Side-chain swaps in a minibinder against a DUF4180 protein

The target, a DUF4180 domain-containing protein from Leptolinea: MEYNIIELGNKRILECLPDGGIISCENDTLDLVGLCGGEQTEIVLLYHTNLHPDFYDLKTGLAGKVMLKLTNYQIRLAAVIPAKLVGTGRFYEMVIETNRRNDFRVYSTRDEALQWIGKL

The starting binder, 64 residues long: WSEEDEEKLRRLLDFFAMYARFVLAELDEEDDDGEGKDGEREEAIEILYELFEEFLKDFRRRRR

A model of the two together, with the target as the first chain:
């Protein structure tokens, strides 16, 4: 996974590059956890291009595996995903509910995601 | 059992419960034809069990 480190106020953010790699399994998530440990970050910002399509299909378990692992390591995730890719099905409904939490949120723009992170 | 461990466990359980609810709702939609694919439903439920077991193993290991 290729990435940048962003400083936002007192927060250190691991930003995955849009073409930096794809998370498709639990091992890819563990690699991301390792990068966060090495960079001393507890916040990840990533893009729809970093997510295997199975992420949007809840019954595959990918989203569950990714988010439970990150939460277990106390890493918060902001995902920048265009509304048309979020859709209007069960993934969308999950997004509505998870956007009321502070462990995983989905926004359509980077600026919106950074605004949420700034309030953490 | 620390206050931080309890809060972490609560967040993990709340997320799992939410995720499982949406998976089960999605499987119900695929049964609109009244039959559905029993293999797909059974496999998705097995994935939820595996996810729950992995979460418990990870949480227990990190406590110690």

The site is mostly helical. One stretch of the target runs from Leu58 through Gly64 and Leu68 to Asn72, and another carries Arg90, Met94 and Glu97. The binder's first helix lies across both, while its second follows the Leu68 stretch. Every structure and outcome here is computed, and none has been measured.

1. The candidate has isoleucine in place of Tyr19 and leucine in place of Arg62. Tyr19 sits among the target's Leu58, Gly61, Ala63, Gly64 and Met94, hydrogen-bonding to the backbone of the first two; Arg62 leans on target Asn72 and Tyr73. The predicted effect is negative, with no reliable placement of the binder. Isoleucine lacks tyrosine's reach and hydroxyl, which may matter, though either swap could be responsible.

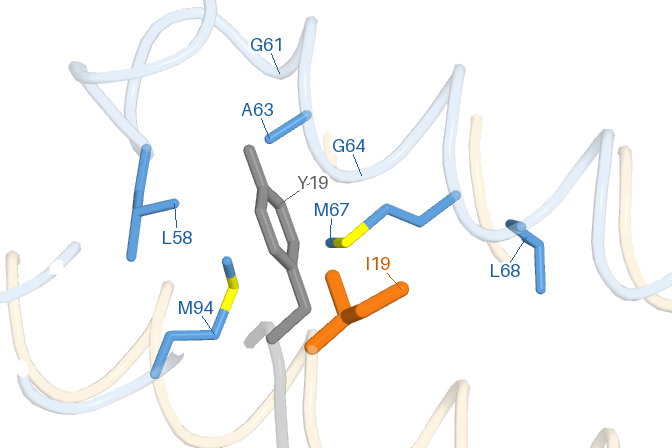
Isoleucine in place of Tyr19 near target Leu58, Gly61, Gly64 and Met94, with the old side chain gray, the new one orange and target residues blue. Each close-up shows one of several predicted models, with close polar atoms joined by dashes; some don't hold up in repeat predictions, and the text doesn't count them.

2. Glutamine goes in place of Leu27 and threonine in place of Phe59, residues that only graze target Lys59 and Asn72, respectively. The candidate comes out behind in the prediction, and its docking is uncertain. Such slight contacts do not explain this; perhaps these hydrophobic residues support the binder's own fold.

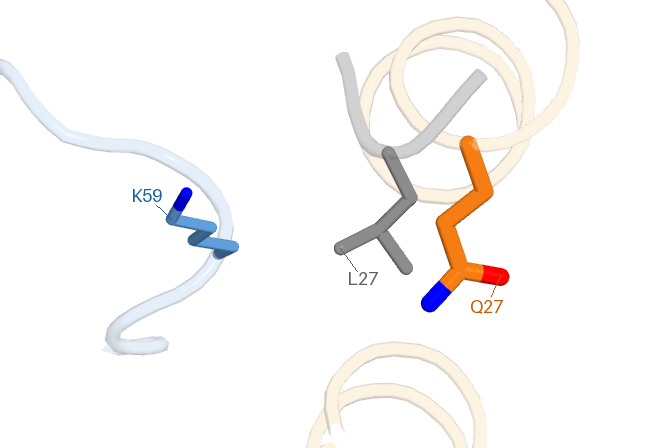
Glutamine in place of Leu27, with target Lys59.

3. Here we have leucine in place of Phe16, which rests on target Leu68, and methionine in place of Tyr19, the ring between target Leu58 and Met94. The prediction puts this pair behind and settles on no trustworthy pose. Two aromatic rings and a hydrogen-bond donor go at once, so their contributions cannot be separated.

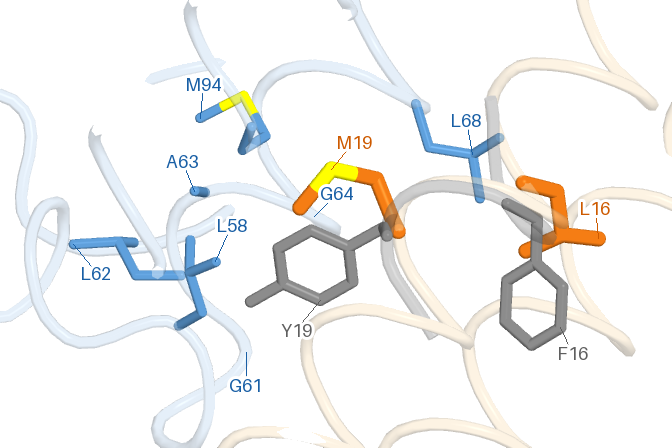
Methionine in place of Tyr19 and leucine in place of Phe16, with target Leu58, Gly64, Leu68 and Met94.

4. This candidate puts methionine in place of Glu54, which lies near the like-charged target Glu26, and tryptophan in place of Phe59, at the fringe of target Asn72. The predicted effect is neutral. Met54 lies against target Glu26, Lys65, Leu68 and Lys69, while Trp59 remains marginal. Binder Lys8 gives up target Asn72 for Gln74. Removing a repulsion and adding packing brings no net gain here.

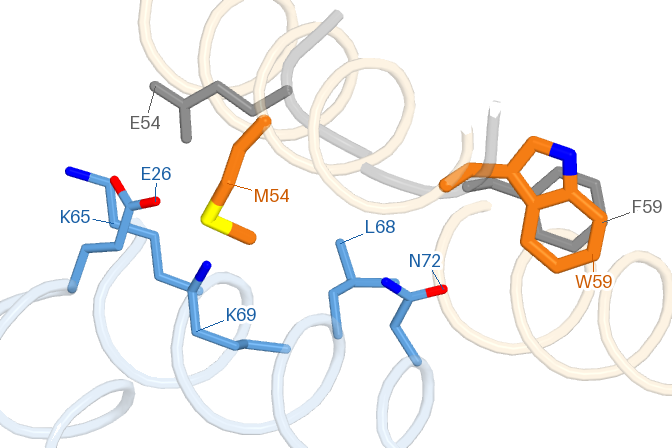
Methionine in place of Glu54 and tryptophan in place of Phe59, with target Glu26, Lys65, Leu68, Lys69 and Asn72.

5. The single swap is valine in place of Lys8, which touches target Asn72 and hydrogen-bonds to its side chain and backbone. It comes out far ahead in the prediction and becomes the best design so far. Val8 packs against target Gln74, and binder Glu4 gains a hydrogen bond to Gln74 while binder Arg11 pairs with target Asp103. A compact, uncharged side chain probably lets this end of the helix seat better, outweighing the lost hydrogen bonds.

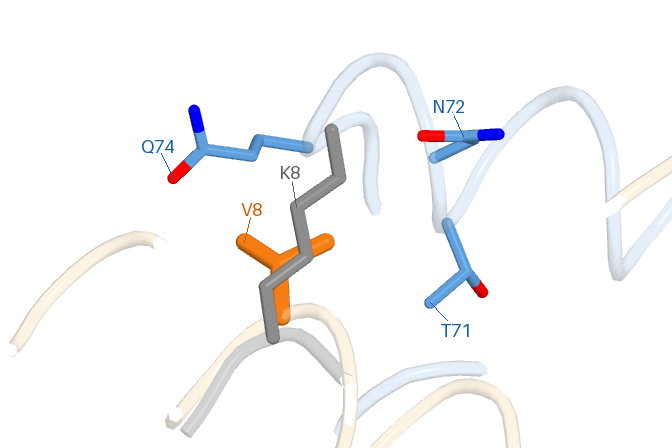
Valine in place of Lys8, with target Thr71, Asn72 and Gln74.

6. Alanine goes in place of Leu12, which covers target Leu68, Thr71 and Asn72, and aspartate in place of binder Glu26, which lies against target Arg90 and near Asp57. The prediction is essentially unchanged, so neither is kept. Ala12 hardly reaches the target, but Asp26 forms a salt bridge with Arg90, and binder Val8 and Phe55 pack onto Asn72. These gains may offset the lost packing.

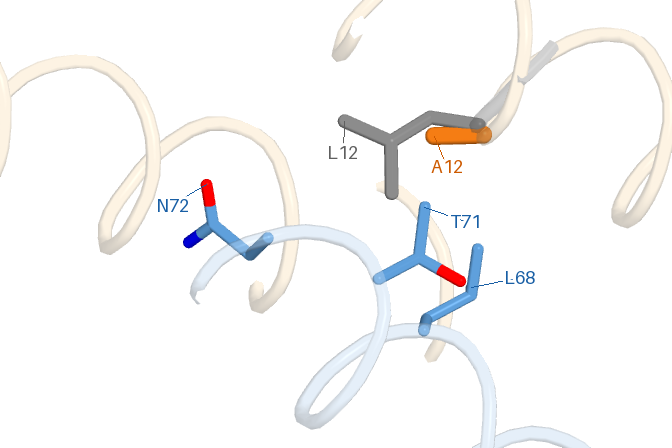
Alanine in place of Leu12, with target Leu68, Thr71 and Asn72.

7. Next come glutamate in place of Ala25, which just brushes target Arg90, and methionine in place of Ile47, which rests on target Thr60. The predicted effect is positive, and both swaps pass into the best design so far. Glu25 makes a salt bridge with Arg90, despite target Glu93 nearby, and Met47 reaches target Lys59 and Gly61. Charge pairing, the longer flexible side chain, or both could account for the gain.

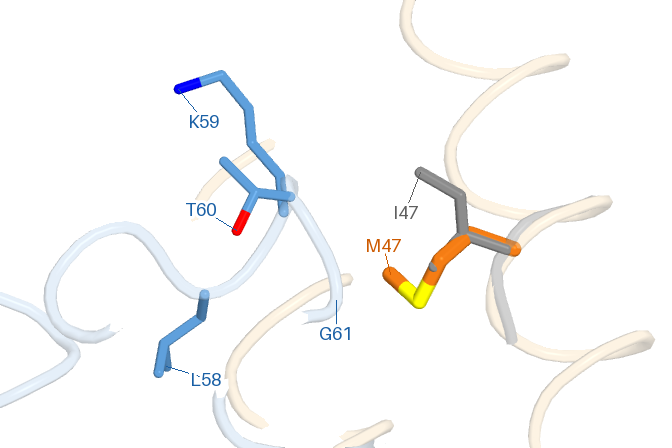
Methionine in place of Ile47, with target Leu58, Lys59, Thr60 and Gly61.

8. The swaps are aspartate in place of Glu29, a salt-bridge partner of target Arg90, and proline in place of Arg62, which hydrogen-bonds to the target's Asn72 backbone and touches Tyr73. In the prediction the candidate falls behind. Asp29 keeps the bridge, whereas Pro62 makes no lasting contact. Proline is the likelier culprit, since it cannot donate that hydrogen bond and tends to break helices.

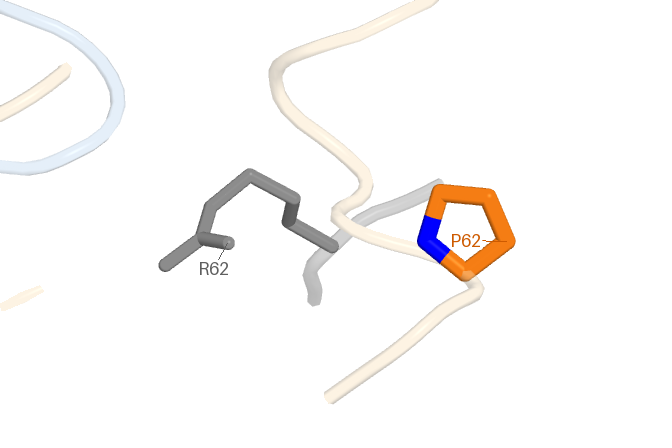
Proline in place of Arg62, with the old binder laid onto the new pose and no target residue close enough to draw.

9. We now have leucine in place of Phe22, which spans target Leu58, Glu93, Met94 and Glu97, and tyrosine in place of Phe59, which skims target Asn72. The candidate comes out level in the prediction and is set aside. Leu22 retains all but Glu97, Tyr59 stays peripheral, and binder Phe15 picks up target Met94 and Thr98. Position 22 apparently does not need a ring.

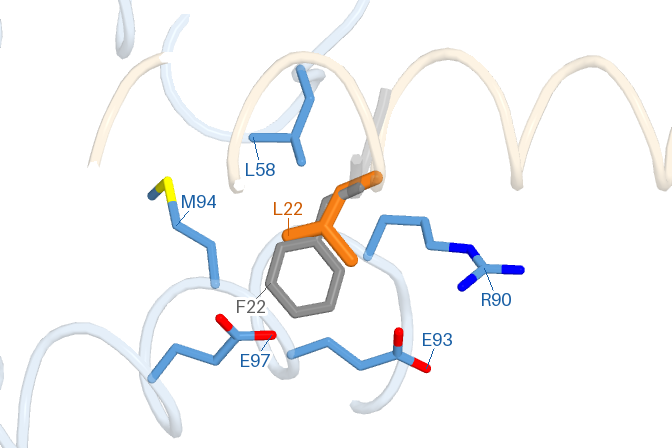
Leucine in place of Phe22, with target Leu58, Glu93, Met94 and Glu97.

10. This one carries tyrosine in place of Leu12, over target Leu68, Thr71 and Asn72, and tryptophan in place of Glu29, which pairs with target Arg90. The predicted effect is strongly negative. Tyr12 holds only Leu68, and Trp29 has no stable partner. A ring may be too bulky at position 12, but the lost salt bridge could matter too.

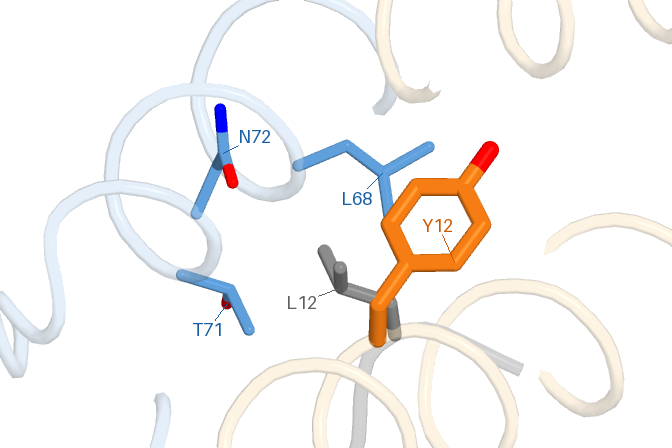
Tyrosine in place of Leu12, with target Leu68, Thr71 and Asn72.

11. Methionine goes in place of Phe55, which packs against target Leu68 and has a backbone hydrogen bond with Asn72. The prediction hardly moves, and Phe55 stays. Met55 still covers Leu68, and binder Asp58 now makes a backbone hydrogen bond with Asn72. Either hydrophobic side chain seems to serve.

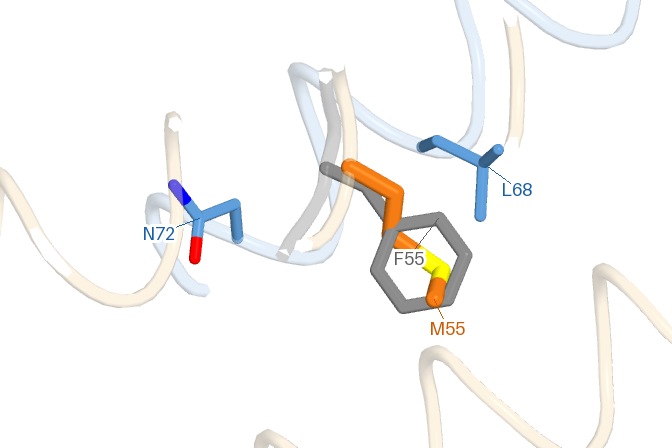
Methionine in place of Phe55, with target Leu68 and Asn72.

12. The lone swap is isoleucine in place of Leu12, on the target's Leu68, Thr71 and Asn72. This comes out far behind in the prediction. Ile12 keeps the first two but loses Asn72, while binder Phe55 leaves Leu68 and binder Phe55 and Arg63 lose hydrogen bonds to Asn72. Since alanine was tolerated in candidate 6, lost contact alone is an unlikely explanation. Branching next to the backbone may instead disturb the seating of both helices.

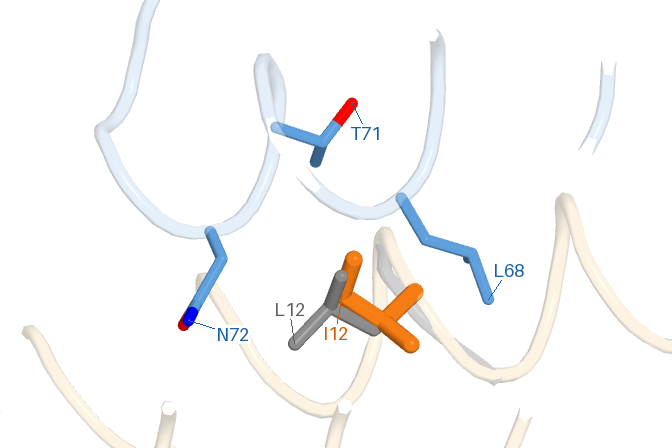
Isoleucine in place of Leu12, with target Leu68, Thr71 and Asn72.

13. Histidine goes in place of Arg21, which forms a salt bridge with target Glu97. The predicted effect is negligible, and the arginine is retained. His21 has no persistent contact with the target, so the bridge seems to contribute little, as is common for ion pairs exposed to water.

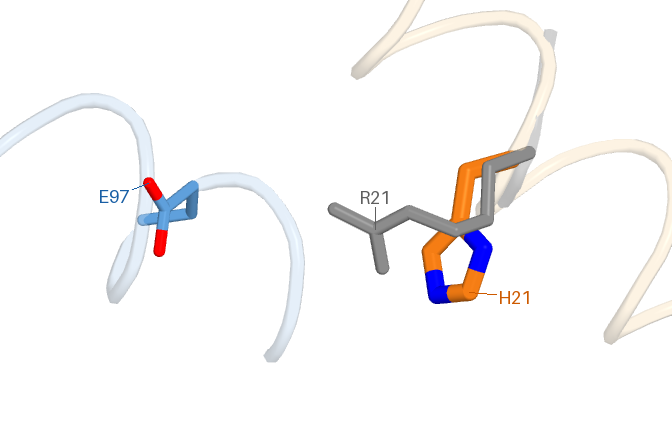
Histidine in place of Arg21, with target Glu97.

14. The candidate has leucine in place of Val23, which touches target Leu58. It ties with the best design so far in the prediction and is not adopted. Leu23 also reaches target Lys59, but binder Phe22 loses target Leu58 and binder Arg63 loses its hydrogen bonds to target Asn72. The extra carbon seems merely to redistribute contacts.

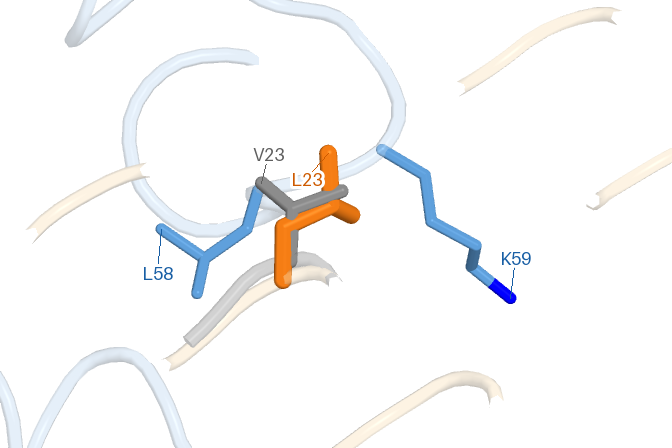
Leucine in place of Val23, with target Leu58 and Lys59.

15. Arginine goes in place of Tyr19, which hydrogen-bonds to the target's Leu58 backbone and packs around Gly64 and Met94, and valine in place of Glu30, which scarcely meets target Lys59. The predicted effect is heavily negative, leaving no dependable pose. A charge probably suits this largely nonpolar hollow poorly. All three Tyr19 replacements lose the pose, suggesting an anchor, although each comes with a second swap.

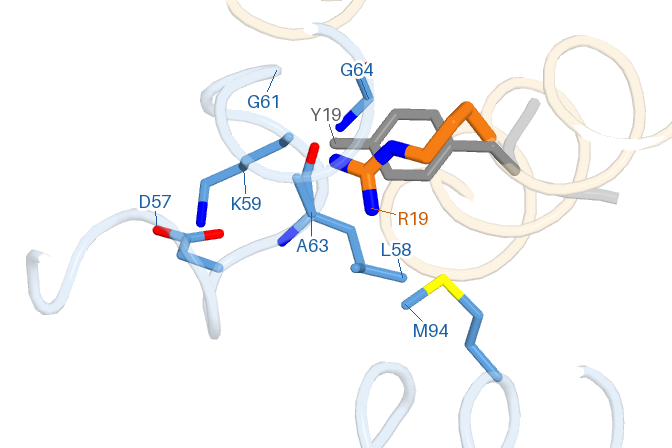
Arginine in place of Tyr19, laid onto the earlier design's pose, with target Leu58, Gly61, Gly64 and Met94.

16. This candidate combines leucine in place of Phe22, against target Leu58, Glu93, Met94 and Glu97, with asparagine in place of Asp33, which has no regular target contact. It comes out ahead in the prediction and is now the best design so far. Leu22 again keeps all but Glu97, and Asn33 stays clear of the target. Binder Phe15 gains target Thr98, and binder Glu30 bridges to target Lys59. With Leu22 also in the neutral candidate 9, the contacts do not reveal which swap helps.

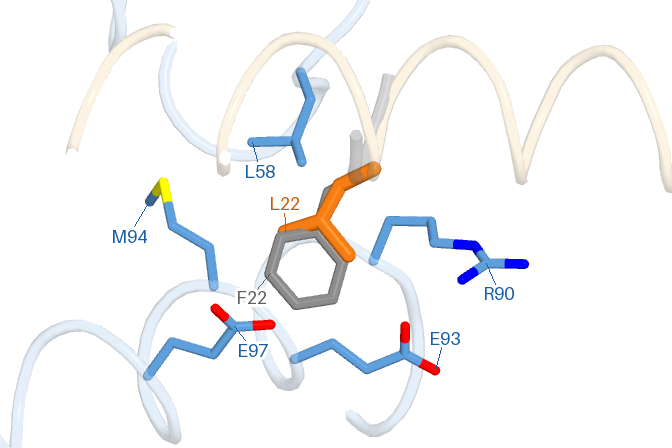
Leucine in place of Phe22, with target Leu58, Arg90, Glu93, Met94 and Glu97.

17. We have methionine in place of Phe55, which rests on target Leu68, and histidine in place of Phe59; both old residues have backbone hydrogen bonds with target Asn72. No appreciable change is predicted, and neither swap is carried forward. Met55 holds Leu68, His59 only grazes Asn72, and a backbone hydrogen bond from binder Asp58 to Asn72 may compensate.

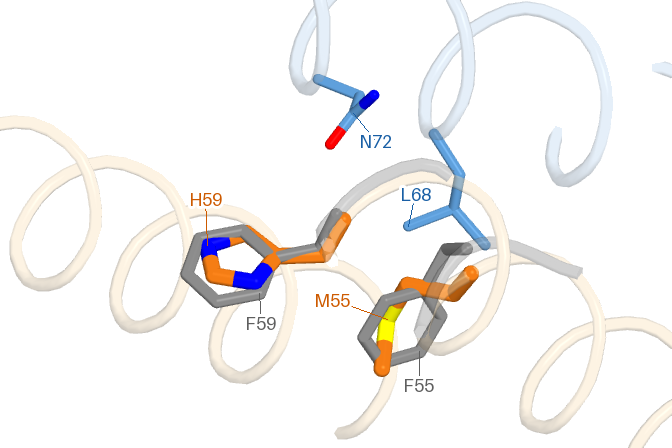
Methionine in place of Phe55 and histidine in place of Phe59, with target Leu68 and Asn72.

18. Isoleucine goes in place of Phe16, on target Leu68, and alanine in place of Glu54, near target Glu26. The prediction leaves this candidate behind. Ile16 still touches Leu68, Ala54 contacts nothing on the target, and binder Phe55 and Phe59 lose their backbone hydrogen bonds with target Asn72. As in candidate 3, a setback accompanies losing the ring at 16, which may brace the helices, though that swap is never isolated.

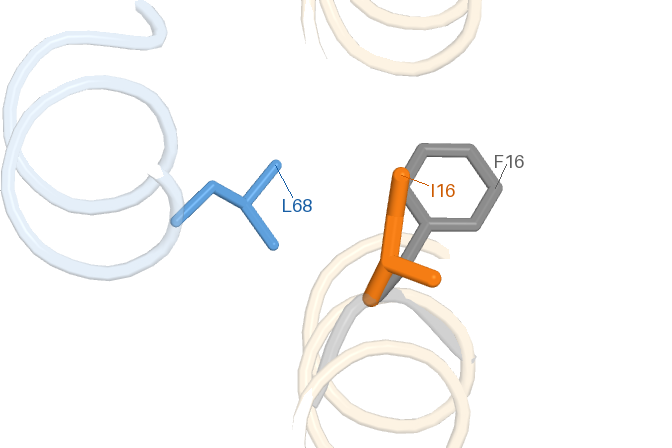
Isoleucine in place of Phe16, with target Leu68.

The best design overall is candidate 16, carrying Val8, Leu22, Glu25, Asn33 and Met47: WSEEDEEVLRRLLDFFAMYARLVLEELDEEDDNGEGKDGEREEAIEMLYELFEEFLKDFRRRRR

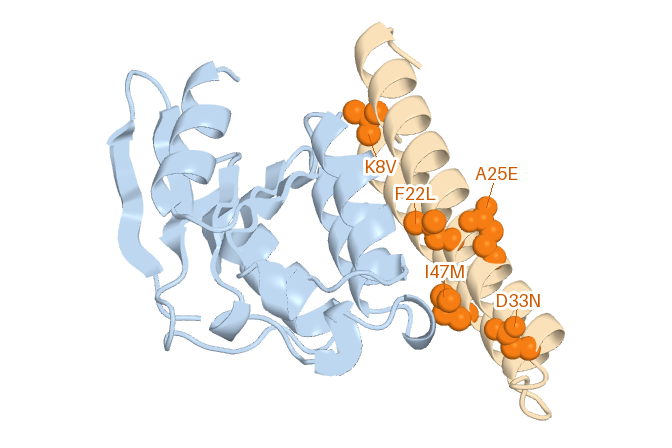
The whole final complex, with the target pale blue, the binder pale orange and side chains that differ from the start as orange spheres.

This design comes out far ahead of the start in the prediction, with a confidently modelled interface. The predictions favor a hydrophobic stripe on the binder's first helix: Leu12, Phe15 and Phe16 over target Leu68, Met18 and Leu22 over target Met94, and Tyr19 reaching the target's Leu58 backbone. Compact valine at binder position 8, beside target Gln74, gives the clearest single gain. On the second helix, Met47 meets target Lys59 and Gly61, Leu51 and either phenylalanine or methionine at 55 cover Leu68, and Arg62 engages Asn72. Around the rim, the favored designs offer acidic residues to target Arg90 and Lys59, whereas the bridge to target Glu97 appears dispensable.

The predictions argue most directly against isoleucine at binder position 12. On the weaker evidence of paired swaps, they also disfavor replacing Tyr19, removing the ring at 16, tyrosine at 12 with tryptophan at 29, glutamine at 27 with threonine at 59, and proline at 62.